User: What surface of phospholipase A2 does this minibinder cover?

Target: MKMIILFLLVGSASFTSSLRARRSVIQFGQMIECVTPLSALTDYNGYGCWCGYGGTGTPLDGTDRCCKTHDECYNALKDSGTCSSWNQIYSESYSFSCYNCDTPSFAISCGSGTSCAVGLCQCDKTAAECFSGETFNSAYRNYNKNNC

Starting binder: MEDALDFLEVIPDNVLDIDDEEEAKLILKFIFGYKAKKAIEKLTPEEREEFKERIKEIIESLDEKKAEKFKKAVKMMYENIGIEIDEELKEILE

The two are predicted to dock like this:
């Protein structure tokens, strides 16, 4: 049984770490696992041309477009000065809650915090929601970036 | 140069406290992609020497266990972004 299910039986319960020192990349993964049956680090990381360490070419499909948009969301935070550095973007913790995980009625709610934290949470939330509405093509898992 | 150093500093700030080596590898794969690649590719020869000096400084500031984790993480960063490490950097990371 997943920890998410144990803590969120009524949908009013927050799925949050009580330790706010967690890195935002871990929190993004928790969102993705709430709204999809897949793993951020083993399924999405390295998918297509834009997910994870990619970043060139035409997105291969809807899932890959979600990743391109997510990258652009982070770029906007950096370029606007909302987040001061790439270190901050990948280090800043934010507050969020997930509800009704593993159901069609899922919801993600971003909490308060610094402008950078709120912005990061929103970027990650949008991407997780985007993934939940797109087909995952296993042929694009760990895609050869030379073909991008 | 600022963006390249920003990416480098992610490692000691976020990765060295992760005990599971496979989890650390996956997190590095998530963080070090196109943006890190572009930042490091754009370094001039002089800036590349400064970047290697910063890597040495971080290694020297860490205890033996963390220094070894840091060296592994830097190797994986270069592998993920597809930039070959030169002979001097190979020696630094040994």
């Amino acid at each position: 049984m997943k920890m998410i299910i144990l803590f969120l039986l009524v949908g009013s319960a927050s799925f949050t770490s009580s330790l706010r020192a967690r890195r935002s990349v871990i929190q993004f993964g928790q969102m993705i696992e709430c709204v999809t049956p897949l793993s951020a680090l083993t399924d999405y990381n390295g998918y297509g041309c834009w997910c994870g360490y990619g970043g060139t070419g035409t997105p291969l499909d809807g899932t890959d477009r979600c990743c391109k948009t997510h990258d652009e969301c982070y770029n906007a935070l950096k370029d606007s000065g909302t987040c001061s550095s790439w270190n901050q973007i990948y280090s800043e913790s934010y507050s969020f809650s997930c509800y009704n995980c593993d159901t069609p009625s899922f919801a993600i709610s971003c909490g308060s915090g610094t402008s950078c934290a709120v912005g990061l949470c929103q970027c990650d939330k949008t991407a997780a929601e985007c993934f939940s509405g797109e087909t995952f093509n296993s042929a694009y898992r760990n895609y050869n970036k030379n073909n991008c | 140069m600022e963006d390249a150093l920003d990416f480098l500093e992610v490692i000691p700030d976020n990765v060295l406290d992760i005990d599971d080596e496979e989890e650390a590898k996956l997190i590095l794969k998530f963080i070090f992609g196109y943006k890190a690649k572009k930042a490091i590719e754009k370094l001039t020869p002089e800036e590349r020497e400064e970047f290697k000096e910063r890597i040495k400084e971080i290694i020297e500031s860490l205890d033996e266990k963390k220094a070894e984790k840091f060296k592994k993480a830097v190797k994986m960063m270069y592998e993920n972004i597809g930039i070959e490490i030169d002979e001097e950097l190979k020696e630094i990371l040994e």

Model: It covers the target's aromatic Trp86 and Tyr90, a hydrophobic patch around Val25 and Phe28, and the loop from Trp50 to Thr56, with charged Arg23, Asp71 and Lys78 nearby. All structures and binding outcomes here are predicted, not measured.

User: What do D3E and F7M do? Binder Asp3 forms a salt bridge with target Lys78 and touches Trp86, while Phe7 rests against Trp86 and Tyr90.

Model: They are predicted to weaken binding, and the mutant cannot be placed reliably. Losing a ring between aromatic partners may matter, though the longer acid could contribute.

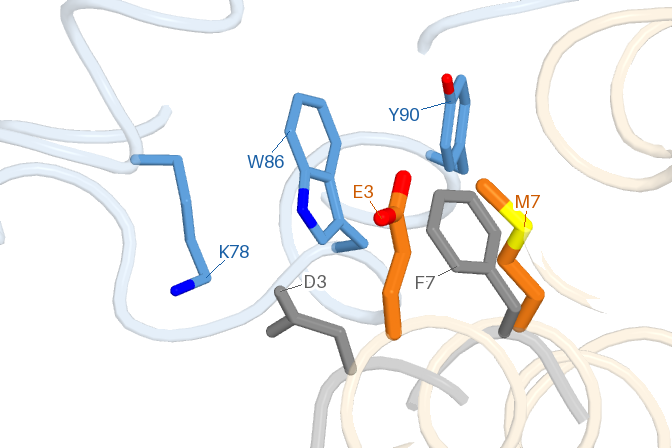
D3E and F7M near target Lys78, Trp86 and Tyr90, with old side chains gray, new ones orange and target residues blue. Throughout, dashed lines are the polar contacts of just the one model drawn; the text counts only contacts that most of the models share.

User: And D6H, D17N, I18W and L26F? Binder Asp6 touches target Ser85 and Trp86, Asp17 and Ile18 meet Arg23, and Leu26 meets Leu41 and Asn45.

Model: This mutant is predicted to bind far worse, with no dependable pose. Removing Asp17's salt bridge or adding bulky rings could be responsible.

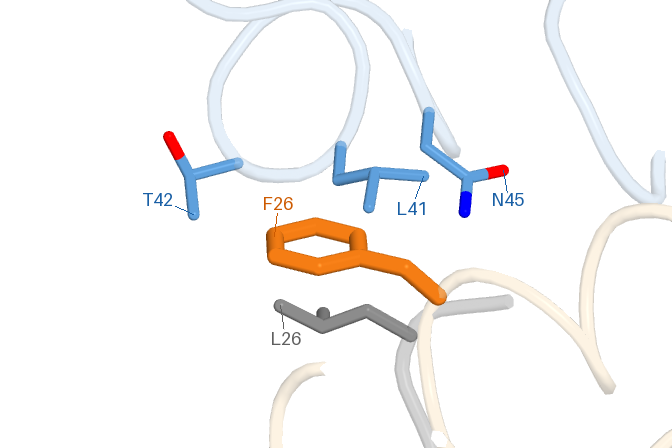
L26F overlaid on the earlier pose, near target Leu41 and Asn45.

User: What about F7A, N14I, I31L and F32Y? Besides Phe7's aromatic contacts, binder Asn14 hydrogen-bonds to target Arg23 and Ser91, Ile31 touches Tyr90, and Phe32 grazes Tyr53.

Model: The set is computed to be unfavorable, and its placement is uncertain. Alanine lacks the ring and isoleucine cannot make side-chain hydrogen bonds, so either might hurt.

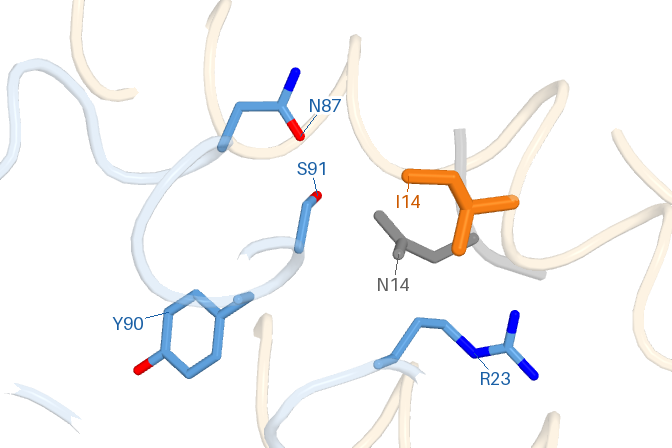
N14I overlaid on the earlier pose, near target Arg23 and Ser91.

User: How do E9L, N14A and K35D fare? Binder Glu9 brushes target Asn87, Asn14 has those hydrogen bonds, and Lys35 pairs with Asp71 and touches Trp86.

Model: They are predicted to impair binding severely. No trustworthy pose emerges, but swapping a salt bridge for an acid facing Asp71 plausibly adds repulsion.

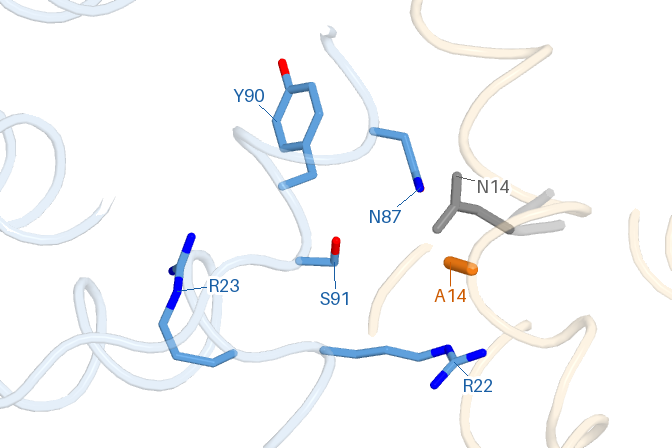
N14A near target Arg23, Asn87 and Ser91.

User: Take D3Y, F7H, F30H and I31V. Binder Asp3 meets target Lys78, Phe7 and Ile31 touch Tyr90, and Phe30 nestles among Val25, Phe28 and Tyr90.

Model: These are predicted to destabilize the complex greatly, leaving the pose unresolved. Polar histidines probably suit these hydrophobic contacts poorly, and the Lys78 charge pair is no longer possible.

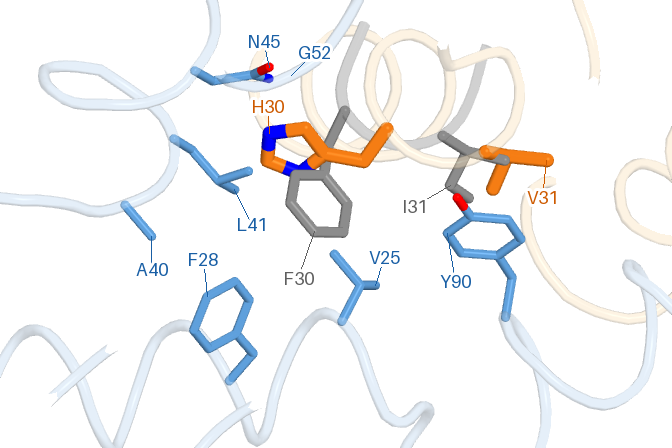
F30H and I31V overlaid on the earlier pose, near target Val25, Phe28 and Tyr90.

User: What happens with L26E and K35H? Binder Leu26 touches target Leu41 and has a backbone hydrogen bond with Asn45; Lys35 meets Asp71 and Trp86.

Model: The pair is predicted to improve binding greatly, giving the best design so far. Glu26 still touches Leu41 and offers its side chain to Asn45 for hydrogen bonding. His35 bonds to Asp71's backbone and lies against Asn75 and Trp86, while binder Tyr34 trades Thr56 for Trp50. A compact polar ring may fit better than lysine, but the substitutions share the credit.

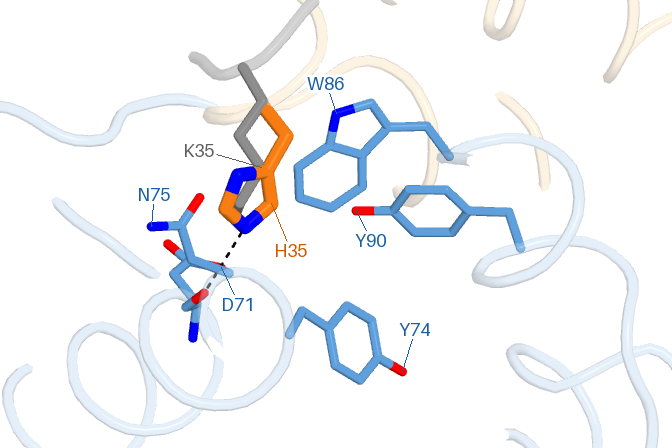
K35H near target Asp71, Asn75 and Trp86.

User: On that design, what of E9M, Y34H and K37D? Binder Tyr34 contacts target Trp50, Gly55 and Asp71, while Glu9 skims Asn87 and Lys37 skims Thr56.

Model: Predicted binding is worse. His34 hydrogen-bonds to the Gly54 and Gly55 backbone but loses Asp71, Met9 remains marginal, and Asp37 makes no lasting contact. The new bonds may not repay the lost packing.

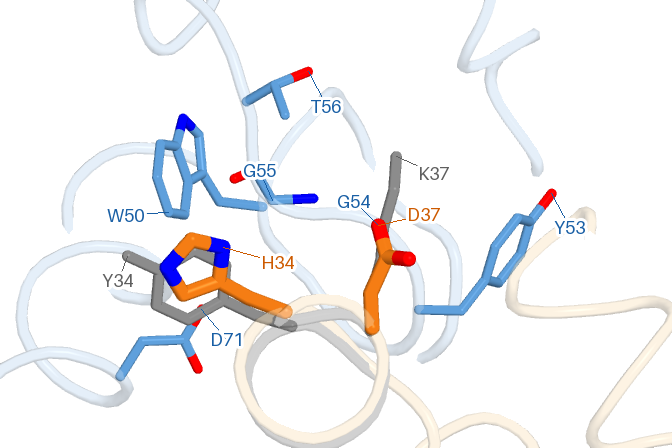
Y34H and K37D near target Trp50, Gly55, Thr56 and Asp71.

User: And E9R, Y34V and L62F? Binder Glu9 and Tyr34 start with those same contacts, and Leu62 has no regular target partner.

Model: This mutant is predicted to bind better and becomes the best design so far. Arg9 settles against target Asn87, Val34 keeps Gly55 and Asp71, and Phe62 stays off the interface. A compact branched side chain may suit the glycine-rich loop, though its effect isn't isolated.

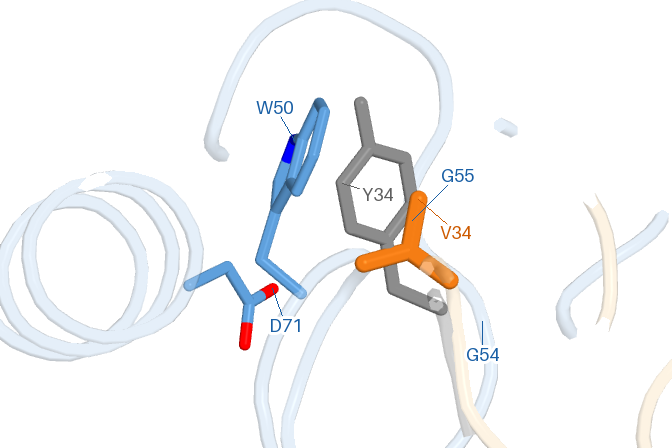
Y34V near target Trp50, Gly55 and Asp71.

User: What do R9E and P12V do from there? Binder Arg9 leans on target Asn87, and Pro12 has no consistent contact.

Model: They are computed to be strongly unfavorable. Glu9 still touches Asn87 and Val12 finds no partner, yet the binder shifts: its Glu26 loses the bonds to target Asn45, and its Phe30 loses a contact with His70. The local contacts don't explain that movement.

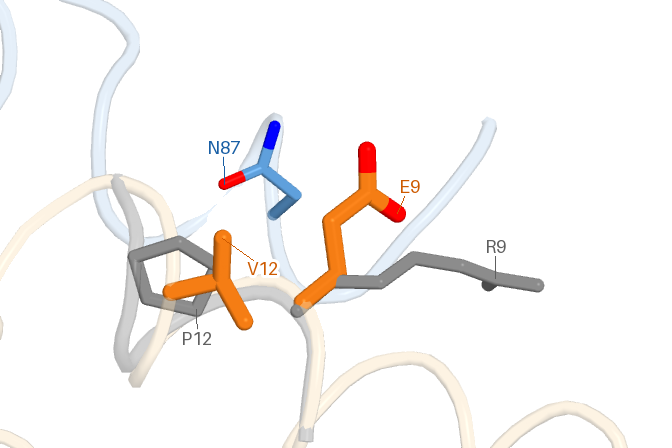
R9E and P12V near target Asn87, with the old binder overlaid on the new pose.

User: Suppose R9E and P12V come with E23Y and F32S? Binder Glu23 only grazes target Ile26, as Phe32 does Tyr53.

Model: Together they are predicted to strengthen binding, and all four carry forward in the best design so far. Binder Tyr23 lies against target Leu41, and Ser32 brushes Tyr53 and Gly54. Binder Val10 gains Tyr90, while Val34 gains Trp50 and a backbone bond to Gly54. Compared with the previous mutant, E23Y, F32S or both make the difference, perhaps through hydrophobic anchoring or more room beside the loop.

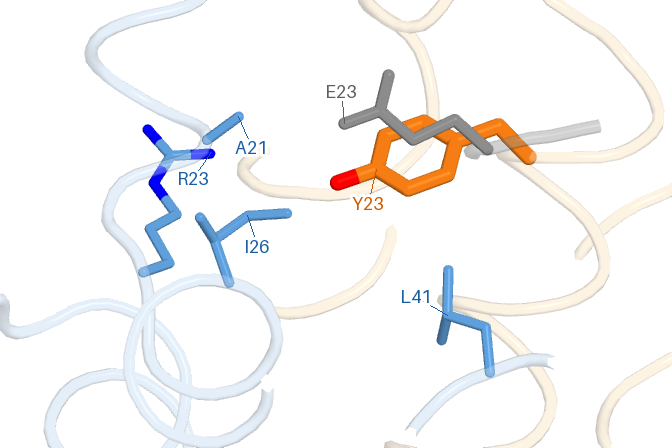
E23Y near target Ile26 and Leu41.

User: What about restoring the original residues with V34Y and H35K? Binder Val34 contacts target Trp50, Gly54, Gly55 and Asp71; His35 contacts Asp71, Asn75 and Trp86.

Model: That is predicted to weaken binding sharply. Lys35 regains its salt bridge, keeps Trp86 and bonds to Tyr90, but loses Asn75, and Tyr34 retains only Gly55. Close fit seems to matter more here than charge pairing.

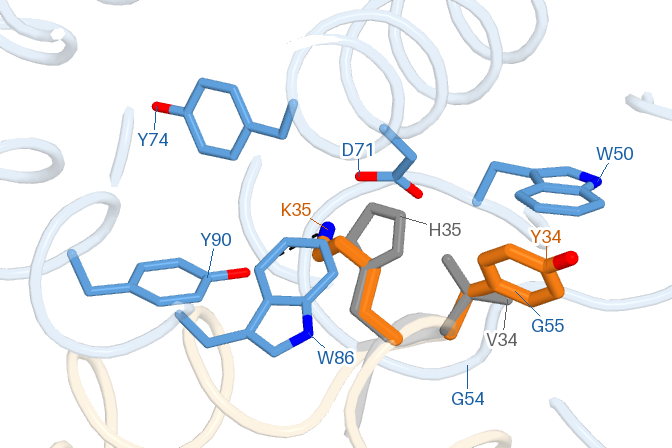
V34Y and H35K near target Gly55, Asp71, Trp86 and Tyr90.

User: How about V10F, V34A and K37E? Binder Val10 touches target Asn87 and Tyr90, Val34 sits by Trp50 and Asp71, and Lys37 skims Thr56.

Model: They are predicted to impair binding. Phe10 reaches Ser91, while binder Asn14's hydrogen bond moves from Ser91 to Asn87. Ala34 keeps the glycines but loses Trp50 and Asp71, and Glu37 has no stable partner. Alanine may be too small, or phenylalanine may crowd Asn14.

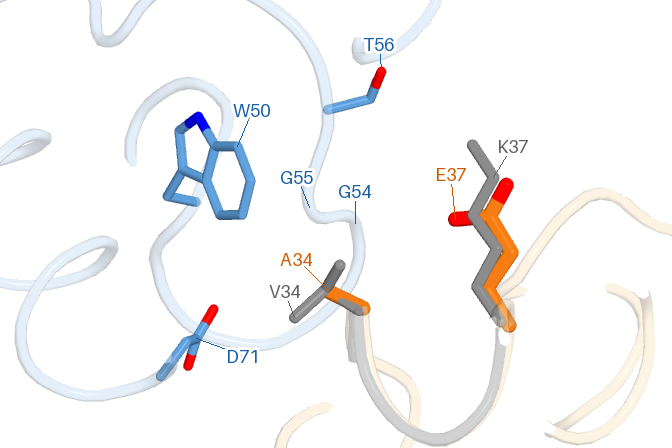
V34A and K37E near target Trp50, Thr56 and Asp71.

User: And E2S, D6E and E26D? Binder Glu2 is off the interface, Asp6 meets target Ser85 and Trp86, and Glu26 meets Leu41 and Asn45.

Model: Predicted binding is essentially unchanged, so they aren't kept. Ser2 stays away, Glu6 adds a salt bridge to Lys78, and the shorter Asp26 loses the side-chain bond to Asn45. Gain and loss may cancel, or both may be minor.

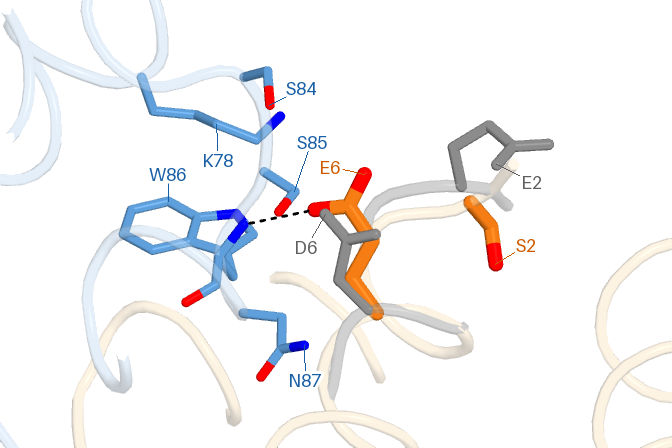
D6E and E2S near target Lys78, Ser85 and Trp86.

User: What do F7Q and K29R do? Binder Phe7 rests against target Trp86 and Tyr90, while Lys29 lies along Tyr53, bonded backbone to backbone.

Model: They are predicted to destabilize the complex markedly. Arg29 preserves lysine's contacts, but Gln7 hardly reaches Trp86 and loses Tyr90. The pose moves, and binder His35 releases Asp71 and Asn75. The missing ring is the likelier cause.

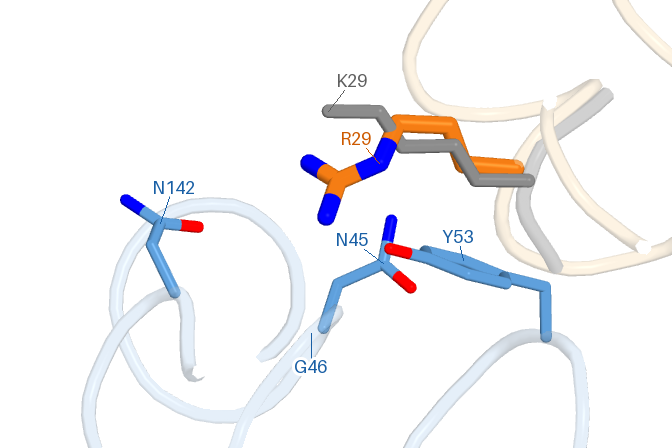
K29R near target Asn45 and Tyr53.

User: What about D6E, N14A and H35Q? Binder Asp6 touches target Ser85 and Trp86, Asn14 bonds to Arg23 and Ser91, and His35 meets Asp71, Asn75 and Trp86.

Model: This mutant is predicted to bind much worse. Glu6 again reaches Lys78, but Ala14 loses its partners and Gln35 keeps only Trp86. Since D6E appeared in a neutral mutant, the other two substitutions are the likelier causes.

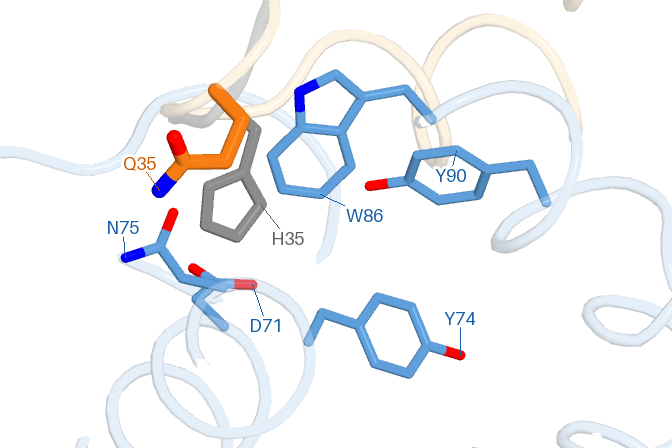
H35Q near target Asp71, Asn75 and Trp86.

User: Which design is best overall?

Model: The one carrying P12V, E23Y, L26E, F32S, Y34V, K35H and L62F, with position 9 back at glutamate. It is predicted to bind far better than the start, with a confidently modelled interface.

Final binder: MEDALDFLEVIVDNVLDIDDEEYAKEILKFISGVHAKKAIEKLTPEEREEFKERIKEIIESFDEKKAEKFKKAVKMMYENIGIEIDEELKEILE

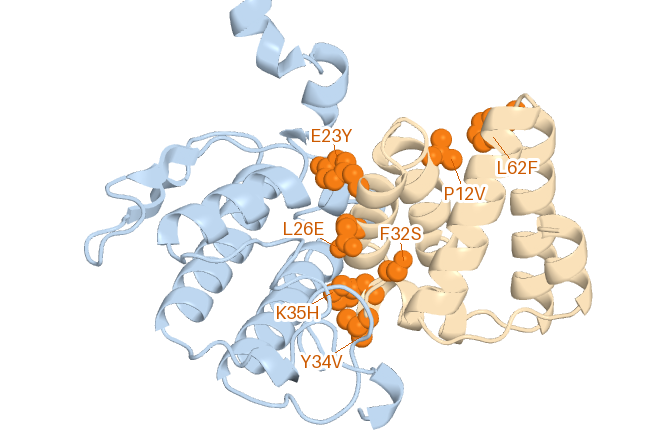
The final complex, with the target pale blue, the binder pale orange and side chains that differ from the start as orange spheres.

User: What does this target want from a binder?

Model: The predictions favor hydrophobic binder residues around target Trp86, Tyr90, Val25 and Phe28: rings at 7 and 30, supported by Val10 and Ile31. They favor valine at 34 against the glycine-rich loop and histidine at 35 between Asp71, Asn75 and Trp86. Around these, they favor an acid at 3 for Lys78, asparagine at 14 for Arg23 and Ser91, and Tyr23 with an acid at 26 beside Leu41 and Asn45.

They argue against losing either ring, removing Asn14's hydrogen bonding, shrinking or enlarging Val34, or replacing His35, even for a salt bridge. Because substitutions always come in groups, each single-position preference remains an inference.